# Substitutions in a minibinder against a Halomicrobium deaminase

The binder covered a largely helical surface of the zinc-binding CMP/dCMP deaminase from Halomicrobium. Leucine, methionine, proline and glycine formed a nonpolar patch there, bordered by loops and charged side chains. All structures and outcomes described here were predicted, with no affinity measurements behind them.

Target sequence: MADPDFEEFDHERHVQSAIDLARAAADRGDRPFGSVLVRDDEQIAAASNRVVTEDDLRRHPELDLALAAERSYTPEERARTVMYTSTEPCPMCAGGLRSVGLGRIVYSVGGDEIHEFTGGEPTVRSGAILDGVTDVTGPVCHEAGLAVHEAFDW

Starting design, a 93-residue minibinder: GDEAEEFLEELVEDKDDDDFFIVMAYLKALLAIAGNENIPKENRFEEFKNHVKDQGFSFDDLFGDDFDDEDFDFITDNVSFDFLDDFYRKYRR

The predicted pose of the binder on its target:
């Protein structure tokens, strides 16, 4: 069985791709959130927030990618997959990701900071929800990720 | 046990695949809220409901209009993350 070496992946490149997706979502009128899935250091899927433009509350990038991964990949393939995401998954998305069993999640902006922009309830960190299943790390490219949220009209 | 499984089965019996996924996701958030000592015990159910509402979902549509703090407490007392993971694998689509 191959043992994935996530530390050899180009984390900054992949997080920047997620940040670019977040910016594109903002430009079209959605909230600025983007995510990609990566296996063997190659991007295999991408999503951005489409809650407003598709009029569907479930269109969070993390959930879209989680559902797609569950339907398309074996448990072993999912465990070798890393999600790179512009913002740490909220509790809903983290719960969905726990059902899927990705190997790692890497975020740019943490849940401890995003509340200052969204104004929502204090959040439980995604690591508490994903403990024992998926490793959660960050921040990566923090300045670039934060800039997207600072520019967005919340 | 069997009571917890029957509770969860009833909770999700009329959900399509997407709503099943969302309800199961929120139950994991519920367990994390229940374990968060920084949230006063008496506020945890309201905080859970607010997380659901903050995303724009109708709490009653997802959990039923009869889901109350006794149901919240039942889950926190009888359901673990491992139990939810096993339940999801058994009933997933």
């Amino acid at each position: 069985m191959a043992d994935p070496d996530f530390e050899e992946f180009d984390h900054e490149r992949h997080v920047q791709s997620a940040i670019d997706l977040a910016r594109a979502a903002a430009d079209r009128g959605d909230r600025p959130f983007g995510s990609v899935l990566v296996r063997d250091d190659e991007q295999i899927a991408a999503a951005s927030n489409r809650v407003v433009t598709e009029d569907d509350l479930r269109r969070h990038p993390e959930l879209d990618l989680a559902l797609a991964a569950e339907r398309s990949y074996t448990p072993e393939e999912r465990a070798r997959t890393v999600m790179y995401t512009s913002t740490e998954p909220c509790p809903m998305c983290a719960g969905g990701l726990r059902s899927v069993g990705l190997g790692r999640i890497v975020y740019s902006v943490g849940g401890d900071e995003i509340h200052e922009f969204t104004g929502g309830e204090p959040t439980v960190r995604s690591g508490a929800i994903l403990d024992g299943v998926t490793d959660v790390t960050g921040p990566v490219c923090h300045e670039a990720g934060l800039a997207v949220h600072e520019a967005f009209d919340w | 046990g069997d009571e917890a499984e029957e509770f969860l089965e009833e909770l999700v019996e009329d959900k399509d695949d997407d709503d099943f996924f969302i309800v199961m996701a929120y139950l994991k958030a519920l367990l994390a809220i229940a374990g968060n000592e920084n949230i006063p015990k008496e506020n945890r159910f309201e905080e859970f409901k607010n997380h659901v509402k903050d995303q724009g979902f109708s709490f009653d549509d997802l959990f039923g209009d009869d889901f109350d703090d006794e149901d919240f407490d039942f889950i926190t007392d009888n359901v673990s993350f491992d139990f939810l993971d096993d339940f999801y694998r058994k009933y997933r689509r």

The binder laid helix 2 across the patch, with helices 3 and 6 contributing further contacts. Each trial was compared with the working design, the best so far, and its substitutions were carried forward only if it ranked higher.

## F21->Y and Y88->V

The binder's F21, in helix 2, rested on target L63, L67 and G96, while Y88, in helix 6, hydrogen-bonded to target E70 and packed against S99. Predicted affinity fell. Y21 retained its packing and added a hydrogen bond to the G96 backbone, but V88 had no lasting contact. Valine was probably too short to replace the tyrosine.

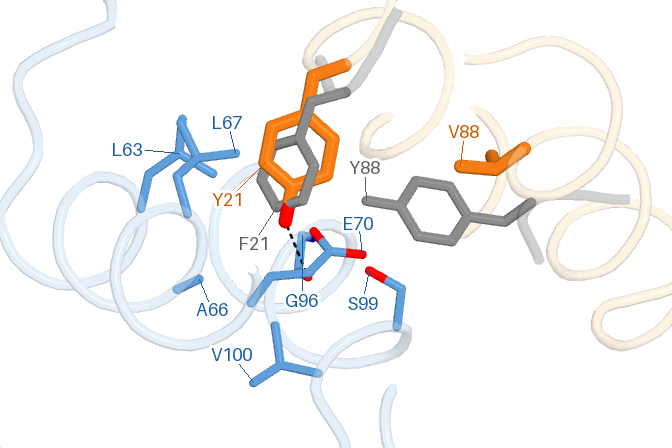
F21->Y and Y88->V near target L63, L67, E70, G96 and S99, with old side chains gray, new ones orange and target residues blue. The close-ups each come from a single predicted structure, whose polar contacts are dashed; only those that persist from model to model count as bonds in the text.

## A25->L and Y88->K

Binder A25 sat against target G95 in helix 2, and Y88 lay against target E70 and S99. The pair ranked far lower. L25 touched target L63 and M92 instead, and binder K28 lost its hydrogen bond to target S99, suggesting that the added bulk displaced the helix. K88 formed no stable salt bridge with E70.

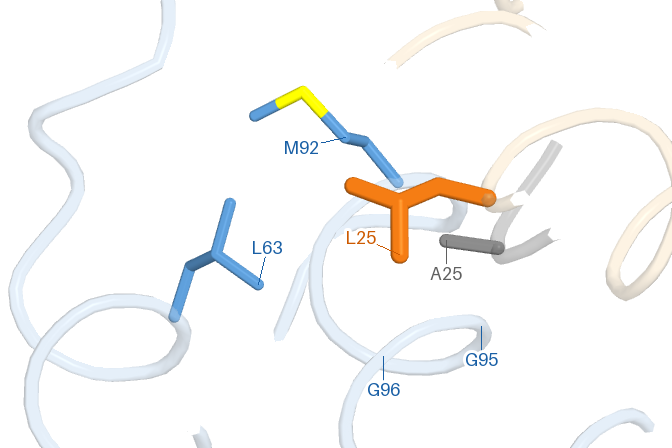
A25->L among target L63, M92, G95 and G96.

## A29->Y, N36->M, N50->Y and D85->W

Binder A29 touched target P91, loop residue N36 grazed target V124, N50 in helix 3 had no persistent partner, and D85 in helix 6 formed a salt bridge with target R98. These substitutions were predicted to weaken binding greatly. Y29 spread onto target V124 and I129, M36 reached A128, Y50 bonded to the E121 backbone, and W85 moved to S99. The extra contacts did not explain the loss, though crowding was possible.

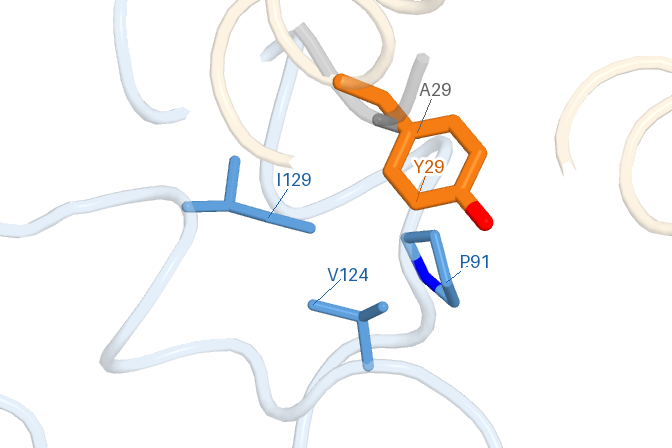
A29->Y beside target P91, V124 and I129.

## F81->K and Y88->Q

In binder helix 6, F81 packed against target R98 and I129, and Y88 engaged target E70 and S99. The variant ranked lower. K81 kept the same neighbours but placed a positive charge near an arginine, while Q88 only brushed the tyrosine's partners. Either aromatic ring may have been missed.

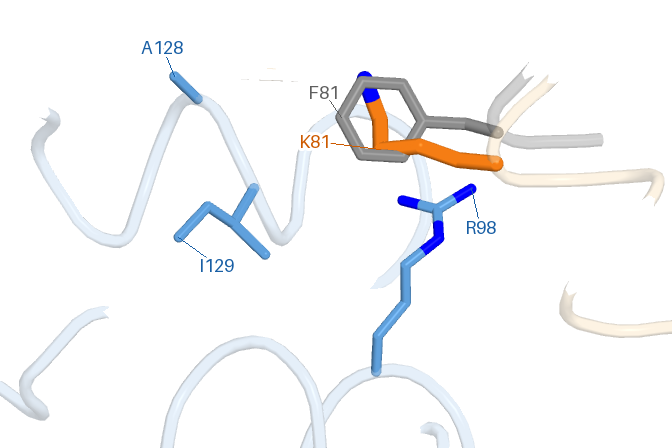
F81->K near target R98, A128 and I129.

## A25->E and Y26->W

These adjacent binder residues contacted target G95 and M92, respectively. Predicted affinity fell sharply. W26 stayed on M92 and E25 hydrogen-bonded to the target's G96 backbone, but binder D85 and Y88 lost their polar links to target R98 and E70. A carboxylate was probably costly to bury in this tight space.

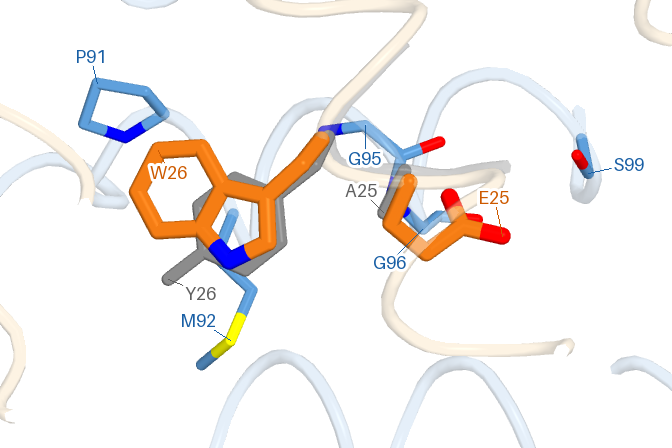
A25->E and Y26->W near target M92, G95 and G96.

## K28->L and Q55->R

Binder K28, in helix 2, packed against target G95 and R98 and hydrogen-bonded to S99; Q55, in helix 3, hydrogen-bonded to target H60. The result ranked much lower. L28 preserved the packing and R55 settled against target C90, but both hydrogen bonds disappeared. Branched leucine may have fitted poorly here, although its effect was not isolated.

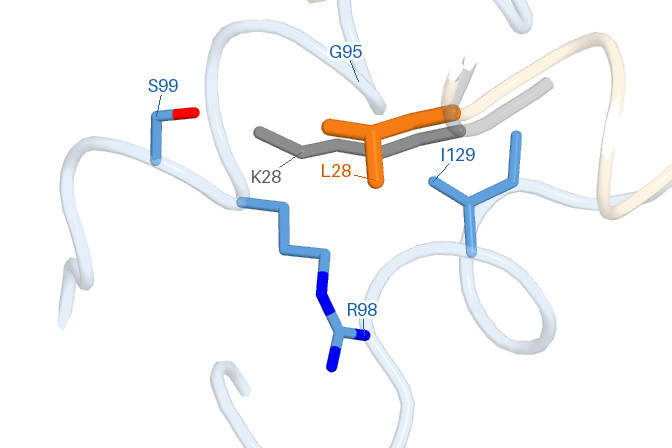
K28->L beside target G95, R98 and S99.

## A32->M and Y88->T

Binder A32, in helix 2, nestled against target V124 and I129, while Y88 contacted target E70 and S99. This combination ranked far below the working design. No reliable bound arrangement emerged, so whether methionine crowded the interface or threonine left a gap remained unknown.

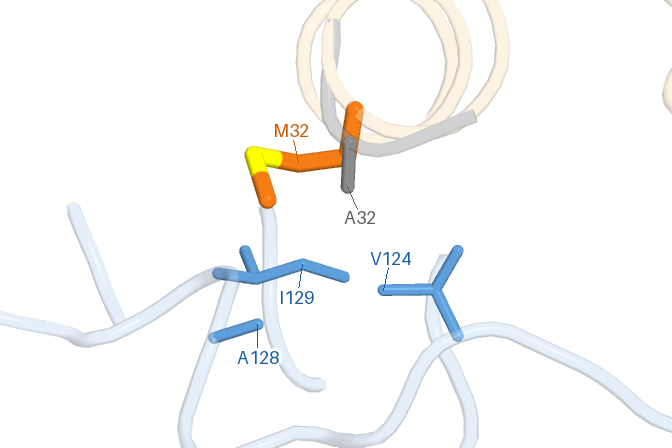
A32->M near target V124, A128 and I129.

## K28->L and D85->S

Both binder residues contacted target R98, K28 by packing and D85 through a salt bridge; K28 also met target G95 and S99. Binding was predicted to weaken markedly. L28 retained only G95, and S85 made no sustained contact. Leaving R98 without either partner may have contributed.

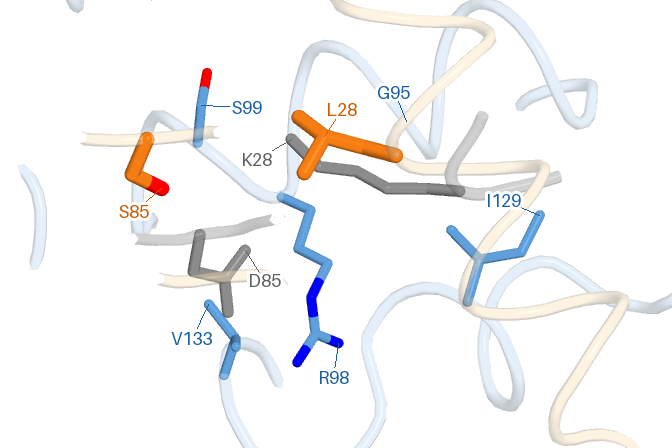
K28->L and D85->S around target G95, R98 and S99.

## A25->G and F57->L

Binder A25 lay on target G95, and F57, in a binder loop, covered target L57, R58 and M92. Predicted affinity fell steeply. G25 scarcely reached the surface, the new leucine touched only the target's L57, and binder D18 lost its salt bridge to target R58. Glycine plausibly removed useful packing and made the helix less stable.

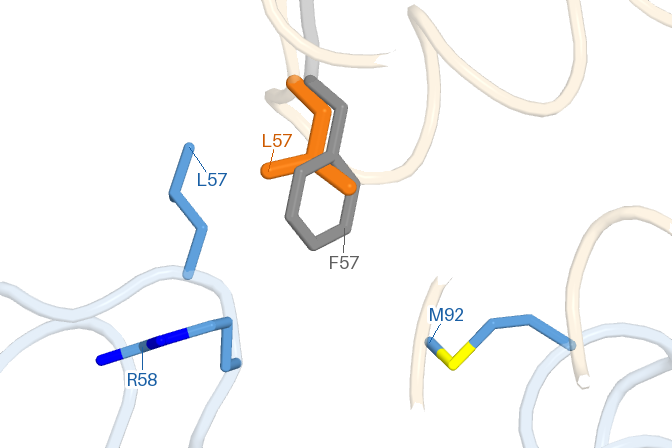
F57->L beside target L57, R58 and M92.

## K28->Y and F57->H

Binder K28 contacted target G95, R98 and S99, while F57 lay against target L57, R58 and M92. Predicted affinity rose, and this became the working design. Y28 packed on G95 and R98 without bonding to S99, so that hydrogen bond appeared dispensable. H57 gave up R58 and M92 but hydrogen-bonded to the target's L57 backbone. That bond, or the tyrosine ring lying against the arginine, may have supplied the gain.

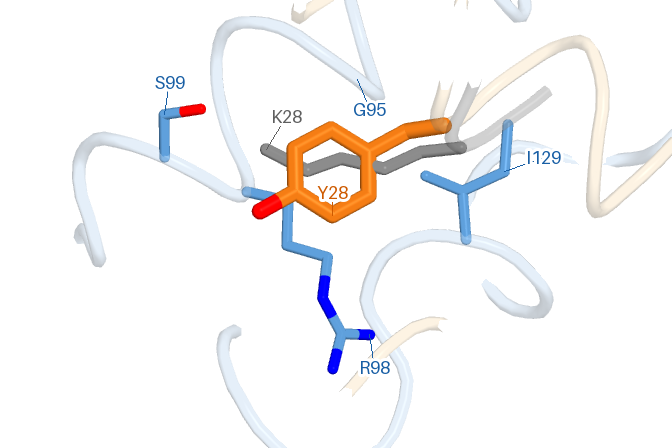
K28->Y beside target G95, R98 and S99.

## Y26->F, Y28->R, I33->Y and H57->F

In binder helix 2, Y26 touched target M92, Y28 touched G95 and R98, and I33 now barely reached V124. Binder H57 was bonded to the target's L57 backbone. The variant ranked higher, and all its substitutions were carried forward.

F26 remained on M92, Y33 covered target P91 and V124, and F57 recovered R58 and M92. R28 hydrogen-bonded to target S99 and the G95 backbone, despite approaching the like charge of R98. These bonds and the wider nonpolar coverage probably helped, but no single substitution could be credited.

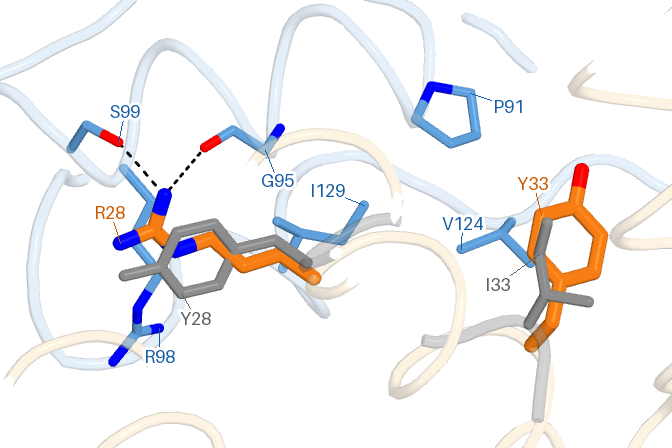
Y28->R and I33->Y near target P91, G95, R98, S99 and V124.

## D19->E and R28->E

Binder D19, in helix 2, only skimmed target R58, whereas R28 bonded to target G95 and S99. The substitutions were predicted to weaken binding. E19 had no regular contact, and E28 traded the hydrogen bonds for a salt bridge with target R98. Charge complementarity apparently did not make up for the arginine's fit.

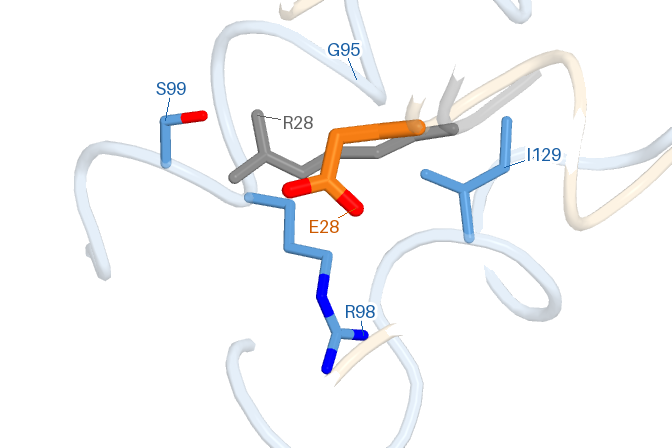
R28->E beside target G95, R98 and S99.

## F26->Y and D85->Q

Binder F26 rested on target M92, and D85 was paired with target R98. Predicted affinity was essentially unchanged, so the working design stayed. Y26 retained M92, while Q85 exchanged the salt bridge for a hydrogen bond to the target's S99 backbone. The salt bridge therefore seemed replaceable by another polar contact.

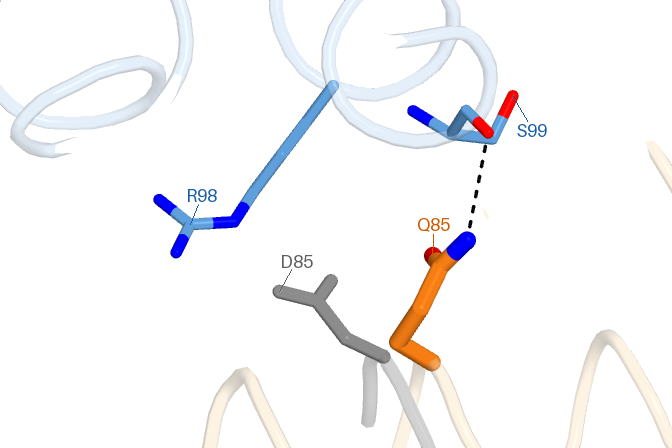
D85->Q near target R98 and S99.

## F26->V and E47->N

Binder F26 packed against target M92, and E47, in helix 3, lightly touched target P122. The design ranked lower. V26 still reached M92 and N47 had no consistent partner; elsewhere, binder Y33 left target P91 and D18 switched from target R58 to R71. A smaller, beta-branched residue at 26 may have supported the helix less well.

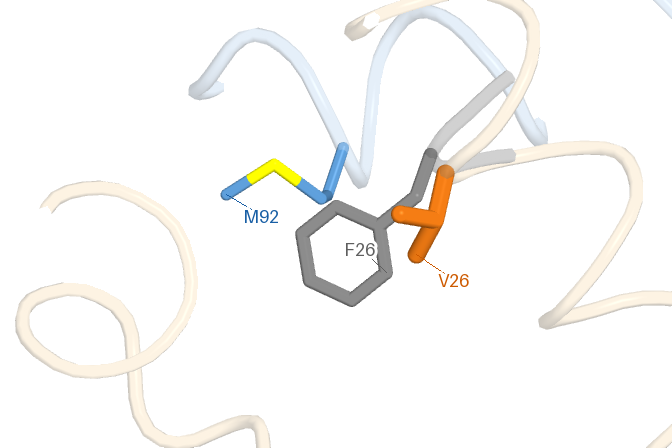
F26->V beside target M92.

## R28->K and Q55->Y

Binder R28 hydrogen-bonded to target G95 and S99, and Q55 now rested on target M92. Predicted affinity fell. Y55 packed against target C90, P91 and M92 and bonded to H60 through backbone, but binder D18 left target R58. K28 kept the S99 bond and lost the one to G95, perhaps because lysine lacks arginine's broad hydrogen-bonding group.

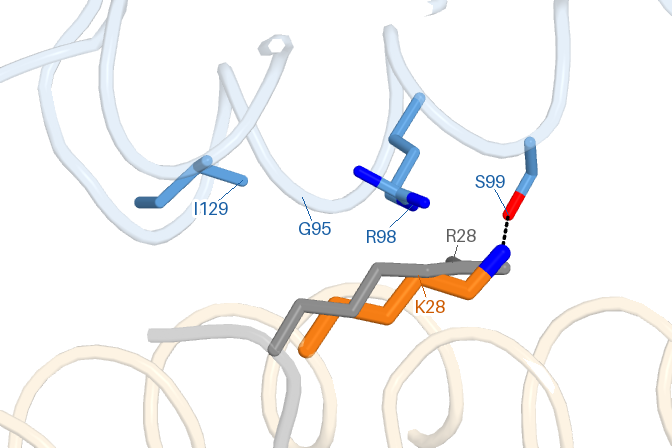
R28->K beside target G95, R98 and S99.

## The final design and the target's preferences

The best design came from the eleventh trial. It ranked far higher than the start, had a confidently predicted interface, and differed by Y26->F, K28->R and I33->Y.

Final sequence: GDEAEEFLEELVEDKDDDDFFIVMAFLRALLAYAGNENIPKENRFEEFKNHVKDQGFSFDDLFGDDFDDEDFDFITDNVSFDFLDDFYRKYRR

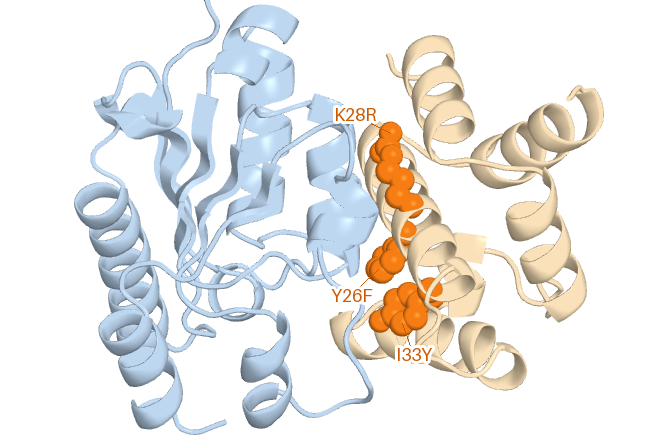
The final complex, with the target pale blue, the binder pale orange and side chains that differ from the start as orange spheres.

Because substitutions were always combined, individual preferences remained inferences. The predictions favored a closely seated helix 2, with binder A25, A29 and A32 against target G95, P91 and V124/I129. Around these alanines they favored aromatic rings: binder F21 on target L67 and G96, phenylalanine or tyrosine at 26 on M92, and Y33 on P91 and V124. Arginine at binder position 28, bonding to target G95 and S99, featured in the best design, although tyrosine was also accommodated.

At the margins, the predictions favored binder F57 or H57 against target L57, F81 against target R98 and I129, aspartate or glutamine at 85, and Y88 bonded to target E70. Salt bridges from binder D18 and R92 to target R58 and E70 completed the interface. Changes to avoid, on this evidence, were enlarging the alanines, placing glycine at 25, leucine or glutamate at 28, and replacing Y88, each of which appeared only in lower-ranking designs.